The target is a PRD domain-containing protein from Clostridioides.

Target sequence: MDTRIMMLYHTGMIDKSTKDYLIYVINQLEAKGFDKESDNMARMITHFAMAISRQQQGKVIDEMDSFLFEDIKNNENYEQAKNLWDEMNLKLSIEFNENEVRFMVLHLSTLIGDK

Starting nanobody (VHH), numbered sequentially along the chain: AVQLQASGGGFVQPGGSLRLSCAASGFLPNPLISGWFRQAPGKEREFVSAIREITGSAYYADSVKGRFTISRDNSKNTVYLQMNSLRAEDTATYYCARLALVIDRYYKIPYLKDVWGQGTQVTVSS

The two are predicted to dock like this:
Amino acid sequence: MDTRIMMLYHTGMIDKSTKDYLIYVINQLEAKGFDKESDNMARMITHFAMAISRQQQGKVIDEMDSFLFEDIKNNENYEQAKNLWDEMNLKLSIEFNENEVRFMVLHLSTLIGDK
Amino acid sequence: AVQLQASGGGFVQPGGSLRLSCAASGFLPNPLISGWFRQAPGKEREFVSAIREITGSAYYADSVKGRFTISRDNSKNTVYLQMNSLRAEDTATYYCARLALVIDRYYKIPYLKDVWGQGTQVTVSS
Repeated sequence: MDTRIMMLYHTGMIDKSTKDYLIYVINQLEAKGFDKESDNMARMITHFAMAISRQQQGKVIDEMDSFLFEDIKNNENYEQAKNLWDEMNLKLSIEFNENEVRFMVLHLSTLIGDK
Repeated sequence: AVQLQASGGGFVQPGGSLRLSCAASGFLPNPLISGWFRQAPGKEREFVSAIREITGSAYYADSVKGRFTISRDNSKNTVYLQMNSLRAEDTATYYCARLALVIDRYYKIPYLKDVWGQGTQVTVSS
């Protein structure tokens, strides 16, 4: 049980469909060999929860620093992270803007680096 | 680093009352949610109550609605759980937790960090 997701759900910060989707994502990542208890998993999942909420509310965050984005694209795990995002995105019911996708790919690159 | 200290547990008869406290030490910027979970032996940890830090809105599991009240004292950086009309099924170790918004200093990305207190035992028995 992810107590962070449950706390967000029970306080109305995410809805039931978001909670169910994020639990599904964690289970799929664990099946791929990612550690569901790792710090990088926790960071990714809580960021993802906030990002879904922002998209549902039409809210935006500051654009990723262009210098940082270039570093991410040069990361050895970048292509695998993009593919993993595409897979996760298939069951996501809301569209992410490009900036939010960049942050997700960063999180996924870091998570892949744990392996 | 932020540390949480839960206290106020004890032994009480059915129908009795207890007040749990969760005091935070240290600084944690942008706290979003403070809350309580409980775990009985052989069972999974379950949600009890939470409060949104900005709005003060309180939330409760169905099993405790009307009997438990969560509150906070901002001046003491403390969250309380008033437990009334206690029942045998409320017996558990109670854990407090806090979620806060953190910006990762290396990548400048936001995430939520959870902080947990040690448990405090509540036992409701005749």

All structures and binding effects described here are computed predictions, not experimental measurements.

The first mutant is I33L+L99I+I109P, made on the starting design as the baseline. Binder I33 and L99 share target M7 and L8, while I109 lies against target F103, L106 and H107. With these substitutions, the binder likely ranks far below the baseline. Neither L33 nor I99 reaches L8, P109 only grazes the target, and binder P110 loses its backbone hydrogen bond to target H47. A second consecutive proline may distort CDR3, though its effect is not isolated.

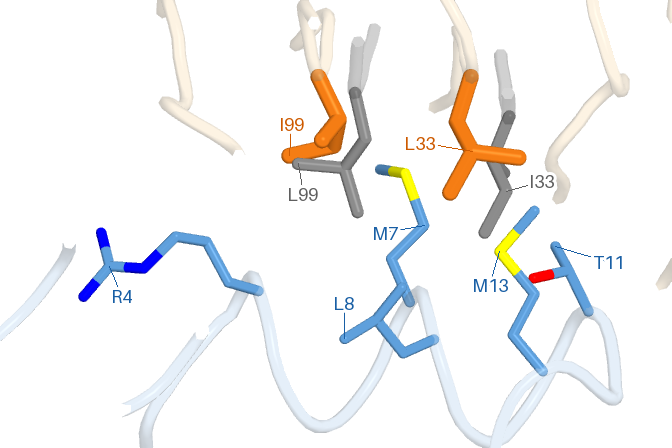
I33L and L99I beside target R4, M7, L8, T11 and M13, with old side chains gray, new ones orange and target residues blue. Throughout, dashed lines are the polar contacts of just the one model drawn; only those that persist from model to model count as bonds in the text.

Y106R+I109T changes two CDR3 residues: Y106, which has no stable contact, and I109, which rests on target F103, L106 and H107. Where this pair is made, predicted affinity climbs, and the mutant becomes the baseline. Binder R106 also finds no lasting partner, and T109 keeps only F103, so the contacts do not explain the gain.

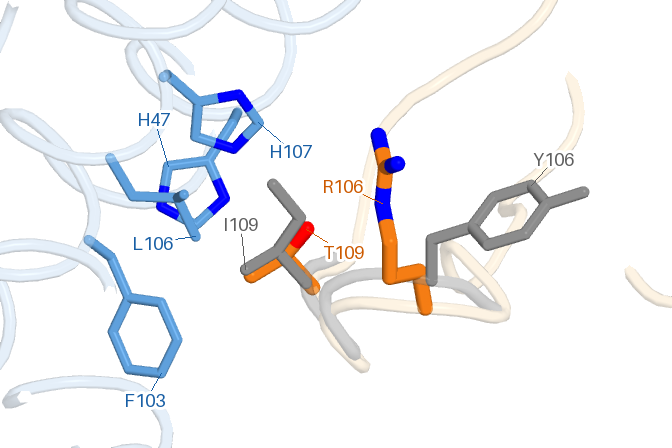
I109T and Y106R, with target H47, F103, L106 and H107.

In T109M+L112H+D114W, the outgoing T109 touches target F103, L112 sits among target L8, T46 and M50, and D114 forms a salt bridge with target R4. Taken together, the substitutions appear to disfavor binding strongly in the model. The salt bridge goes, H112 lacks leucine's L8 contact and backbone hydrogen bond to T46, and W114 reaches M7, L8 and T46 as the binder shifts. A polar ring in a largely hydrophobic site and extra bulk nearby could both contribute.

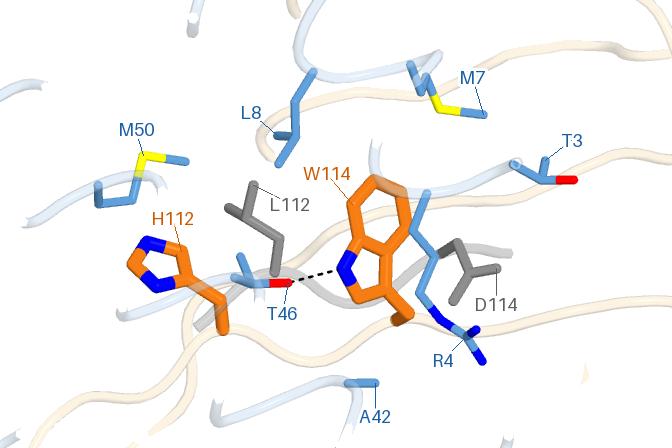
L112H and D114W among target R4, M7, L8, T46 and M50.

D114E's single change, D114->E, lengthens the binder acid that pairs with target R4. It is predicted to impair binding. The salt bridge survives, but binder L101 comes away from target M50, and binder P110 no longer rests against target H47. Accommodating the extra methylene may displace other parts of CDR3.

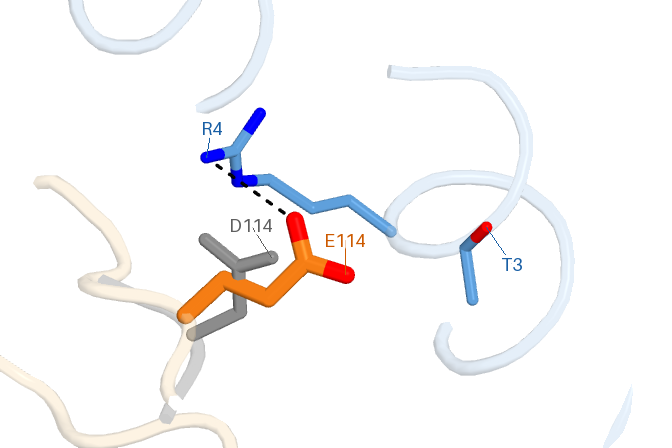
D114->E next to target T3 and R4.

I33->N + P110->H + L112->F replaces three nonpolar residues. I33 covers target M7, L8, T11 and M13, while P110 and L112 share target M50 and make backbone hydrogen bonds to H47 and T46, respectively. After these substitutions, predicted affinity is much lower. N33 bonds to T11 but leaves L8 and M13, and H110 only brushes H47. F112 keeps leucine's neighbors, yet both backbone bonds disappear, suggesting that the loop no longer seats properly.

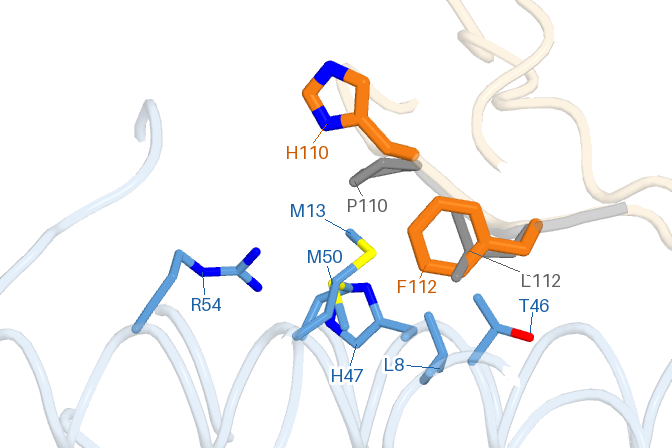
L112->F and P110->H, with target L8, T46, H47 and M50.

I33->N + Y59->N alters the same CDR1 isoleucine and a CDR2 tyrosine that lies over target H10 and T11. With both asparagines, the binder likely ranks far below the baseline. N33 hydrogen-bonds to T11 and N59 to the H10 backbone, but position 33 gives up M7, L8 and M13, and the CDR3 backbone bonds to target T46 and H47 are lost. The new polar contacts probably cannot repay the lost hydrophobic burial.

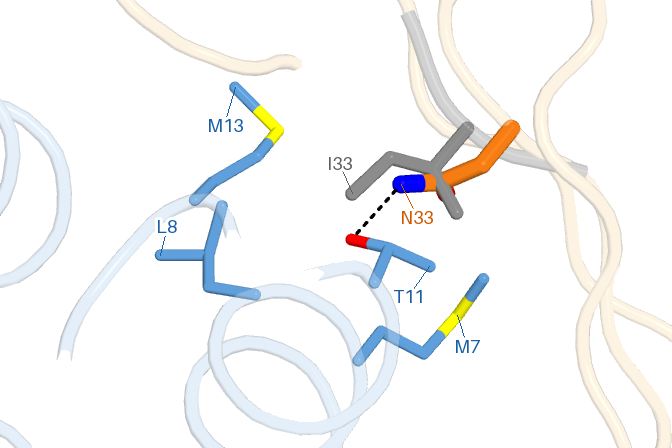
I33->N facing target M7, L8, T11 and M13.

P110->S + L112->N exchanges the two residues that cover target M50 and bond through their backbones to H47 and T46. Where these substitutions are made, expected affinity drops sharply. The binder cannot be placed reliably, so its new contacts are unknown. Small polar side chains plausibly remove both proline's rigidity and leucine's hydrophobic anchoring.

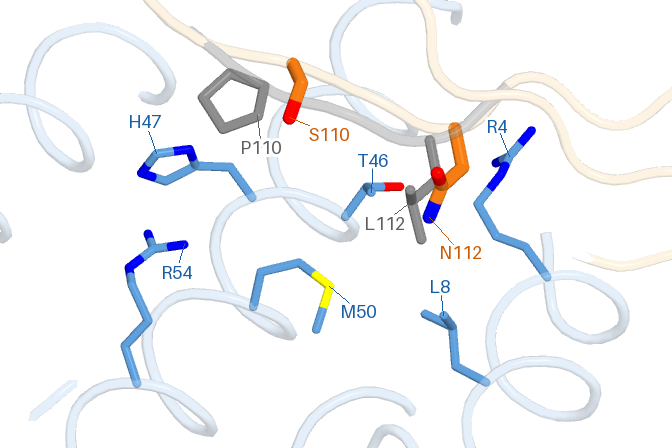
L112->N and P110->S, with target L8, T46, H47 and M50.

Y59->H + A97->Y + T109->K involves Y59 on target H10 and T11, A97 at the edge of target M7, and T109 on target F103. Taken as a set, it is predicted to disfavor binding heavily. H59 retains its neighbors, Y97 meets target T3 and M7, and K109 moves to target H107. Binder L99 loses M7 and L8, perhaps crowded out by the new tyrosine, and the backbone bond to target H47 breaks.

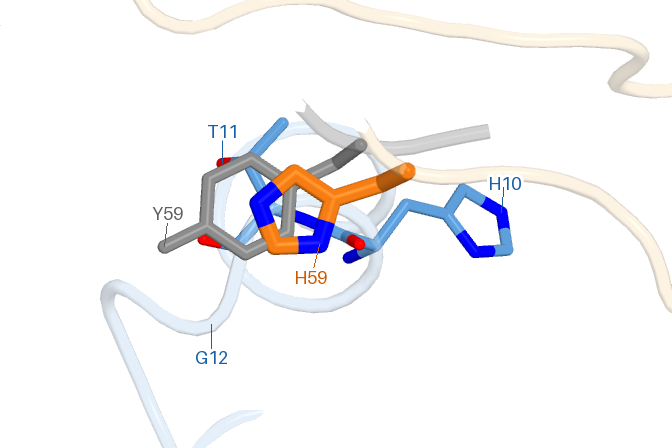
Y59->H beside target H10, T11 and G12.

Y111->W enlarges a CDR3 aromatic that leans on target R43 and hydrogen-bonds to it. The substitution appears to improve modelled binding and joins the baseline. W111 gives up the hydrogen bond but spans target A42 as well as R43. The broader indole surface probably outweighs both that loss and the loss of packing between binder P110 and target H47.

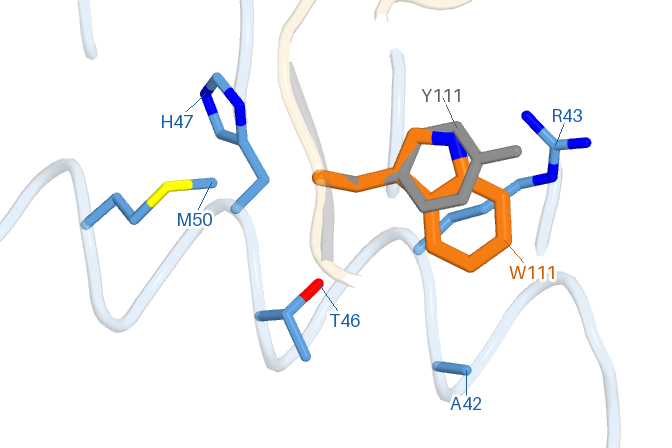
Y111->W near target A42, R43, T46, H47 and M50.

In A100->L + T109->L + D114->E, A100 starts without a stable partner, T109 touches target F103, and D114 pairs with target R4. After the three changes, computed affinity is much lower. L100 makes no lasting contact, L109 adds target L106 and H107, and E114 keeps the salt bridge and bonds to target T3. Binder W111, however, loses target A42. Glutamate, already unfavorable alone, may account for part of the drop.

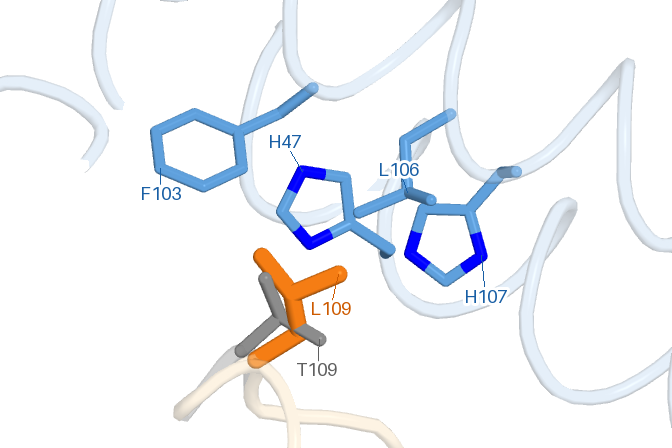
T109->L, with target H47, F103, L106 and H107.

I33->F + Y107->F + D114->L changes I33 on target M7, L8, T11 and M13, Y107 on target L68 and L106, and the acid paired with target R4. With these substitutions, the binder likely ranks alongside the baseline, which stays unchanged. F33 keeps only T11 and M13, F107 adds target T110, and L114 lies against target T3 and R4. The framework gains contacts with target M1, T3 and M6 while CDR2 loses some with H10 and T11, possibly an even trade.

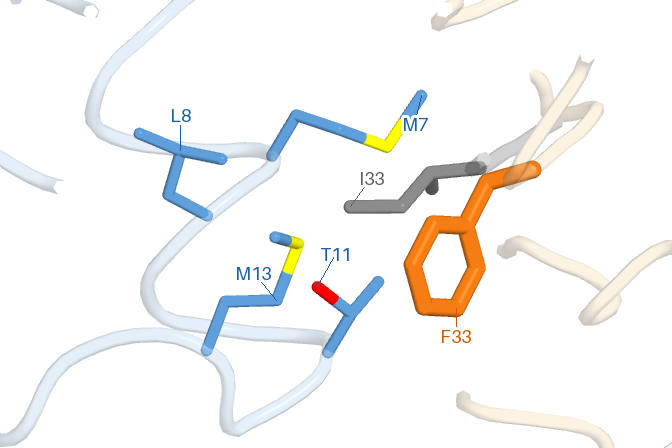
I33->F against target M7, L8, T11 and M13.

P31->V + I33->F + I103->L combines that replacement of I33, on the target patch around M7 and L8, with changes at two binder positions lacking stable contacts. Where this set is made, predicted affinity falls steeply. V31 and L103 remain unengaged, F33 misses L8, and binder R52 lets go of target T11. Removing proline may loosen CDR1, but the contacts do not settle the cause.

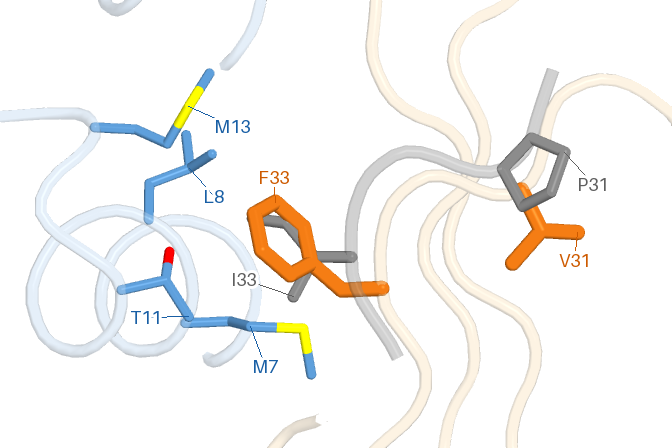
I33->F and P31->V, with target M7, L8, T11 and M13.

I103->S + W111->Y + D114->L affects the unengaged I103, the tryptophan over target A42 and R43, and the salt bridge to target R4. Taken together, these appear to disfavor predicted binding strongly. Y111 regains its hydrogen bond to R43 but loses A42, L114 touches target T3 and R4, and binder P110 loses its bond to target H47. Undoing the tryptophan gain probably contributes, and serine may alter the loop's shape.

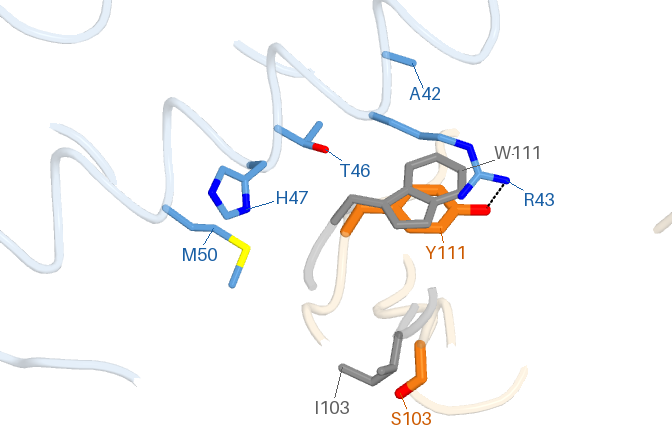
W111->Y and I103->S, with target A42, R43, T46 and H47.

D114->L alone removes the binder charge opposite target R4. It appears to have essentially no effect on computed binding, and the baseline keeps aspartate. Leucine rests against target T3 and R4, so nonpolar contact seems able to stand in for the salt bridge. This points to the other two substitutions as the source of the previous mutant's loss.

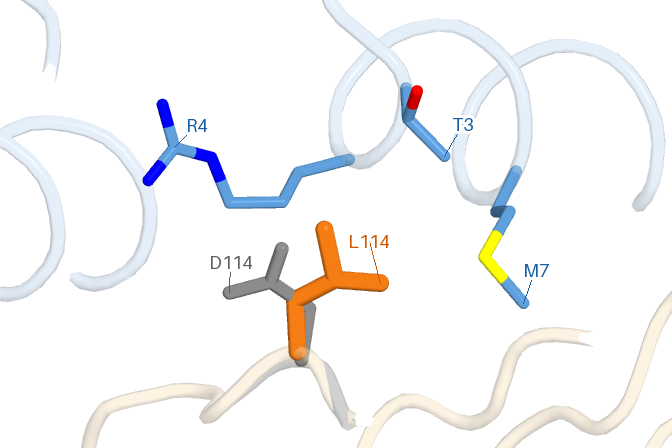
D114->L beside target T3, R4 and M7.

I33->F + I54->A + D114->L replaces I33 on target M7, L8, T11 and M13, the CDR2 residue I54, which has no stable contact, and D114 at target R4. After these substitutions, predicted affinity is higher, and all three enter the baseline. F33 touches T11 and M13, L114 touches T3 and R4, and framework contacts again grow at the expense of CDR2. The neutral I33->F + Y107->F + D114->L mutant differs only at positions 54 and 107, so alanine may help, but A54 has no steady contact to show how.

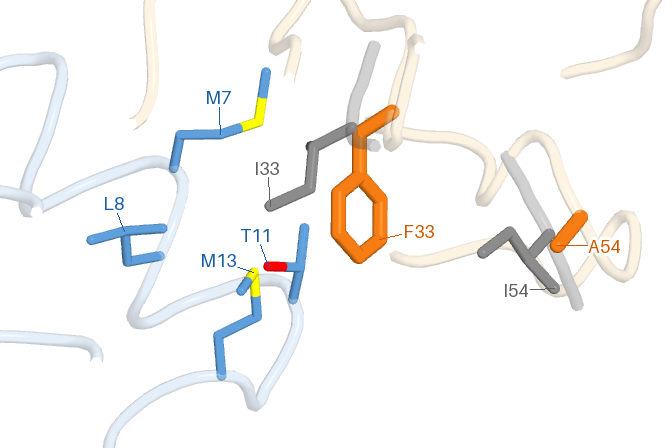
I33->F and I54->A, with target M7, L8, T11 and M13.

Y59->R + Y107->F + L112->H changes Y59 on target T11, Y107 on target L68, L106 and T110, and L112 among target L8, T46 and M50. With this combination, the binder likely ranks far below the baseline. No reliable bound arrangement emerges. Losing L112 is a plausible cause, since every mutant replacing it fares badly, although none replaces it alone.

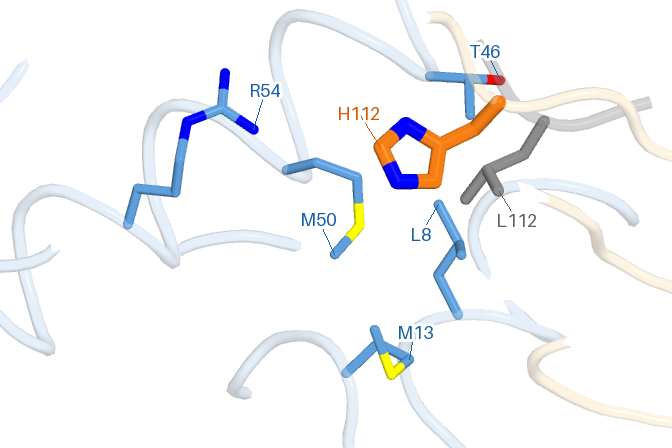
L112->H, with target L8, M13, T46, M50 and R54.

I103->L + Y107->F + K108->Y falls within CDR3, and of the three old residues only Y107 steadily touches the target, at L68, L106 and T110. Where these substitutions are made, modelled affinity climbs, and the mutant becomes the baseline. F107 keeps the same partners, suggesting that the hydroxyl is dispensable, while L103 and Y108 stay unengaged. Binder D104 now lies against target R43, and binder R106 hydrogen-bonds to target N40 despite approaching the like charge of R43. The gain may come from a subtle resettling of the loop and cannot be assigned to one substitution.

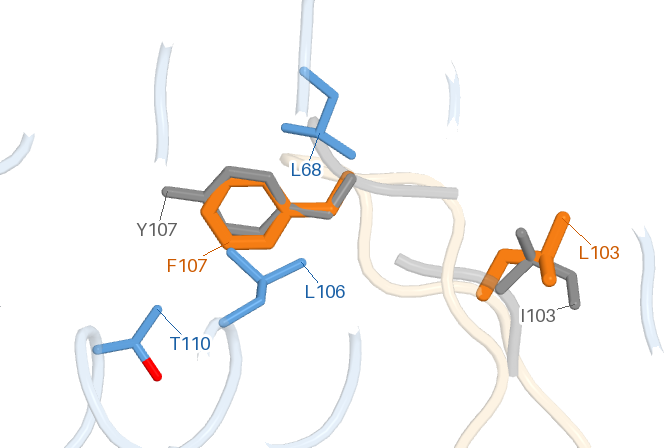
Y107->F and I103->L, with target L68, L106 and T110.

This last baseline is the best design overall and is predicted to bind far better than the start. It carries I33->F + I54->A + I103->L + Y106->R + Y107->F + K108->Y + I109->T + Y111->W + D114->L.

Final sequence: AVQLQASGGGFVQPGGSLRLSCAASGFLPNPLFSGWFRQAPGKEREFVSAIREATGSAYYADSVKGRFTISRDNSKNTVYLQMNSLRAEDTATYYCARLALVLDRRFYTPWLKLVWGQGTQVTVSS

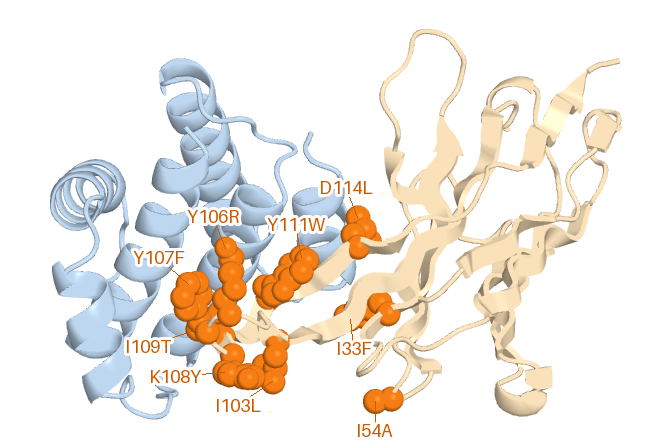
The final complex, with the target pale blue, the binder pale orange and side chains that differ from the start as orange spheres.

Against this target, the predictions favor a largely hydrophobic CDR3 anchor at binder positions 110 to 112. P110 and L112 cover target M50 and make backbone hydrogen bonds to H47 and T46. Between them, tryptophan over target A42 and R43 is the only gain traced to a single substitution. Around this anchor, the favored binder has an aromatic at 107 for target L68, L106 and T110, threonine at 109 beside target F103, and D104 paired with target R43.

Along the target's N-terminal helix, the predictions favor nonpolar cover from binder L99, the framework aromatics F37, F47 and W116, and isoleucine or, in suitable combinations, phenylalanine at 33, with tyrosine retained at 59. Position 114 accepts aspartate or leucine, whereas glutamate does worse despite keeping the charge.

The predictions argue against combinations that replace P110 or L112, put asparagine at 33, or add bulk at 97. Extra contacts alone do not ensure a gain, and positions with no direct contact deserve attention, since they change in most of the improved mutants.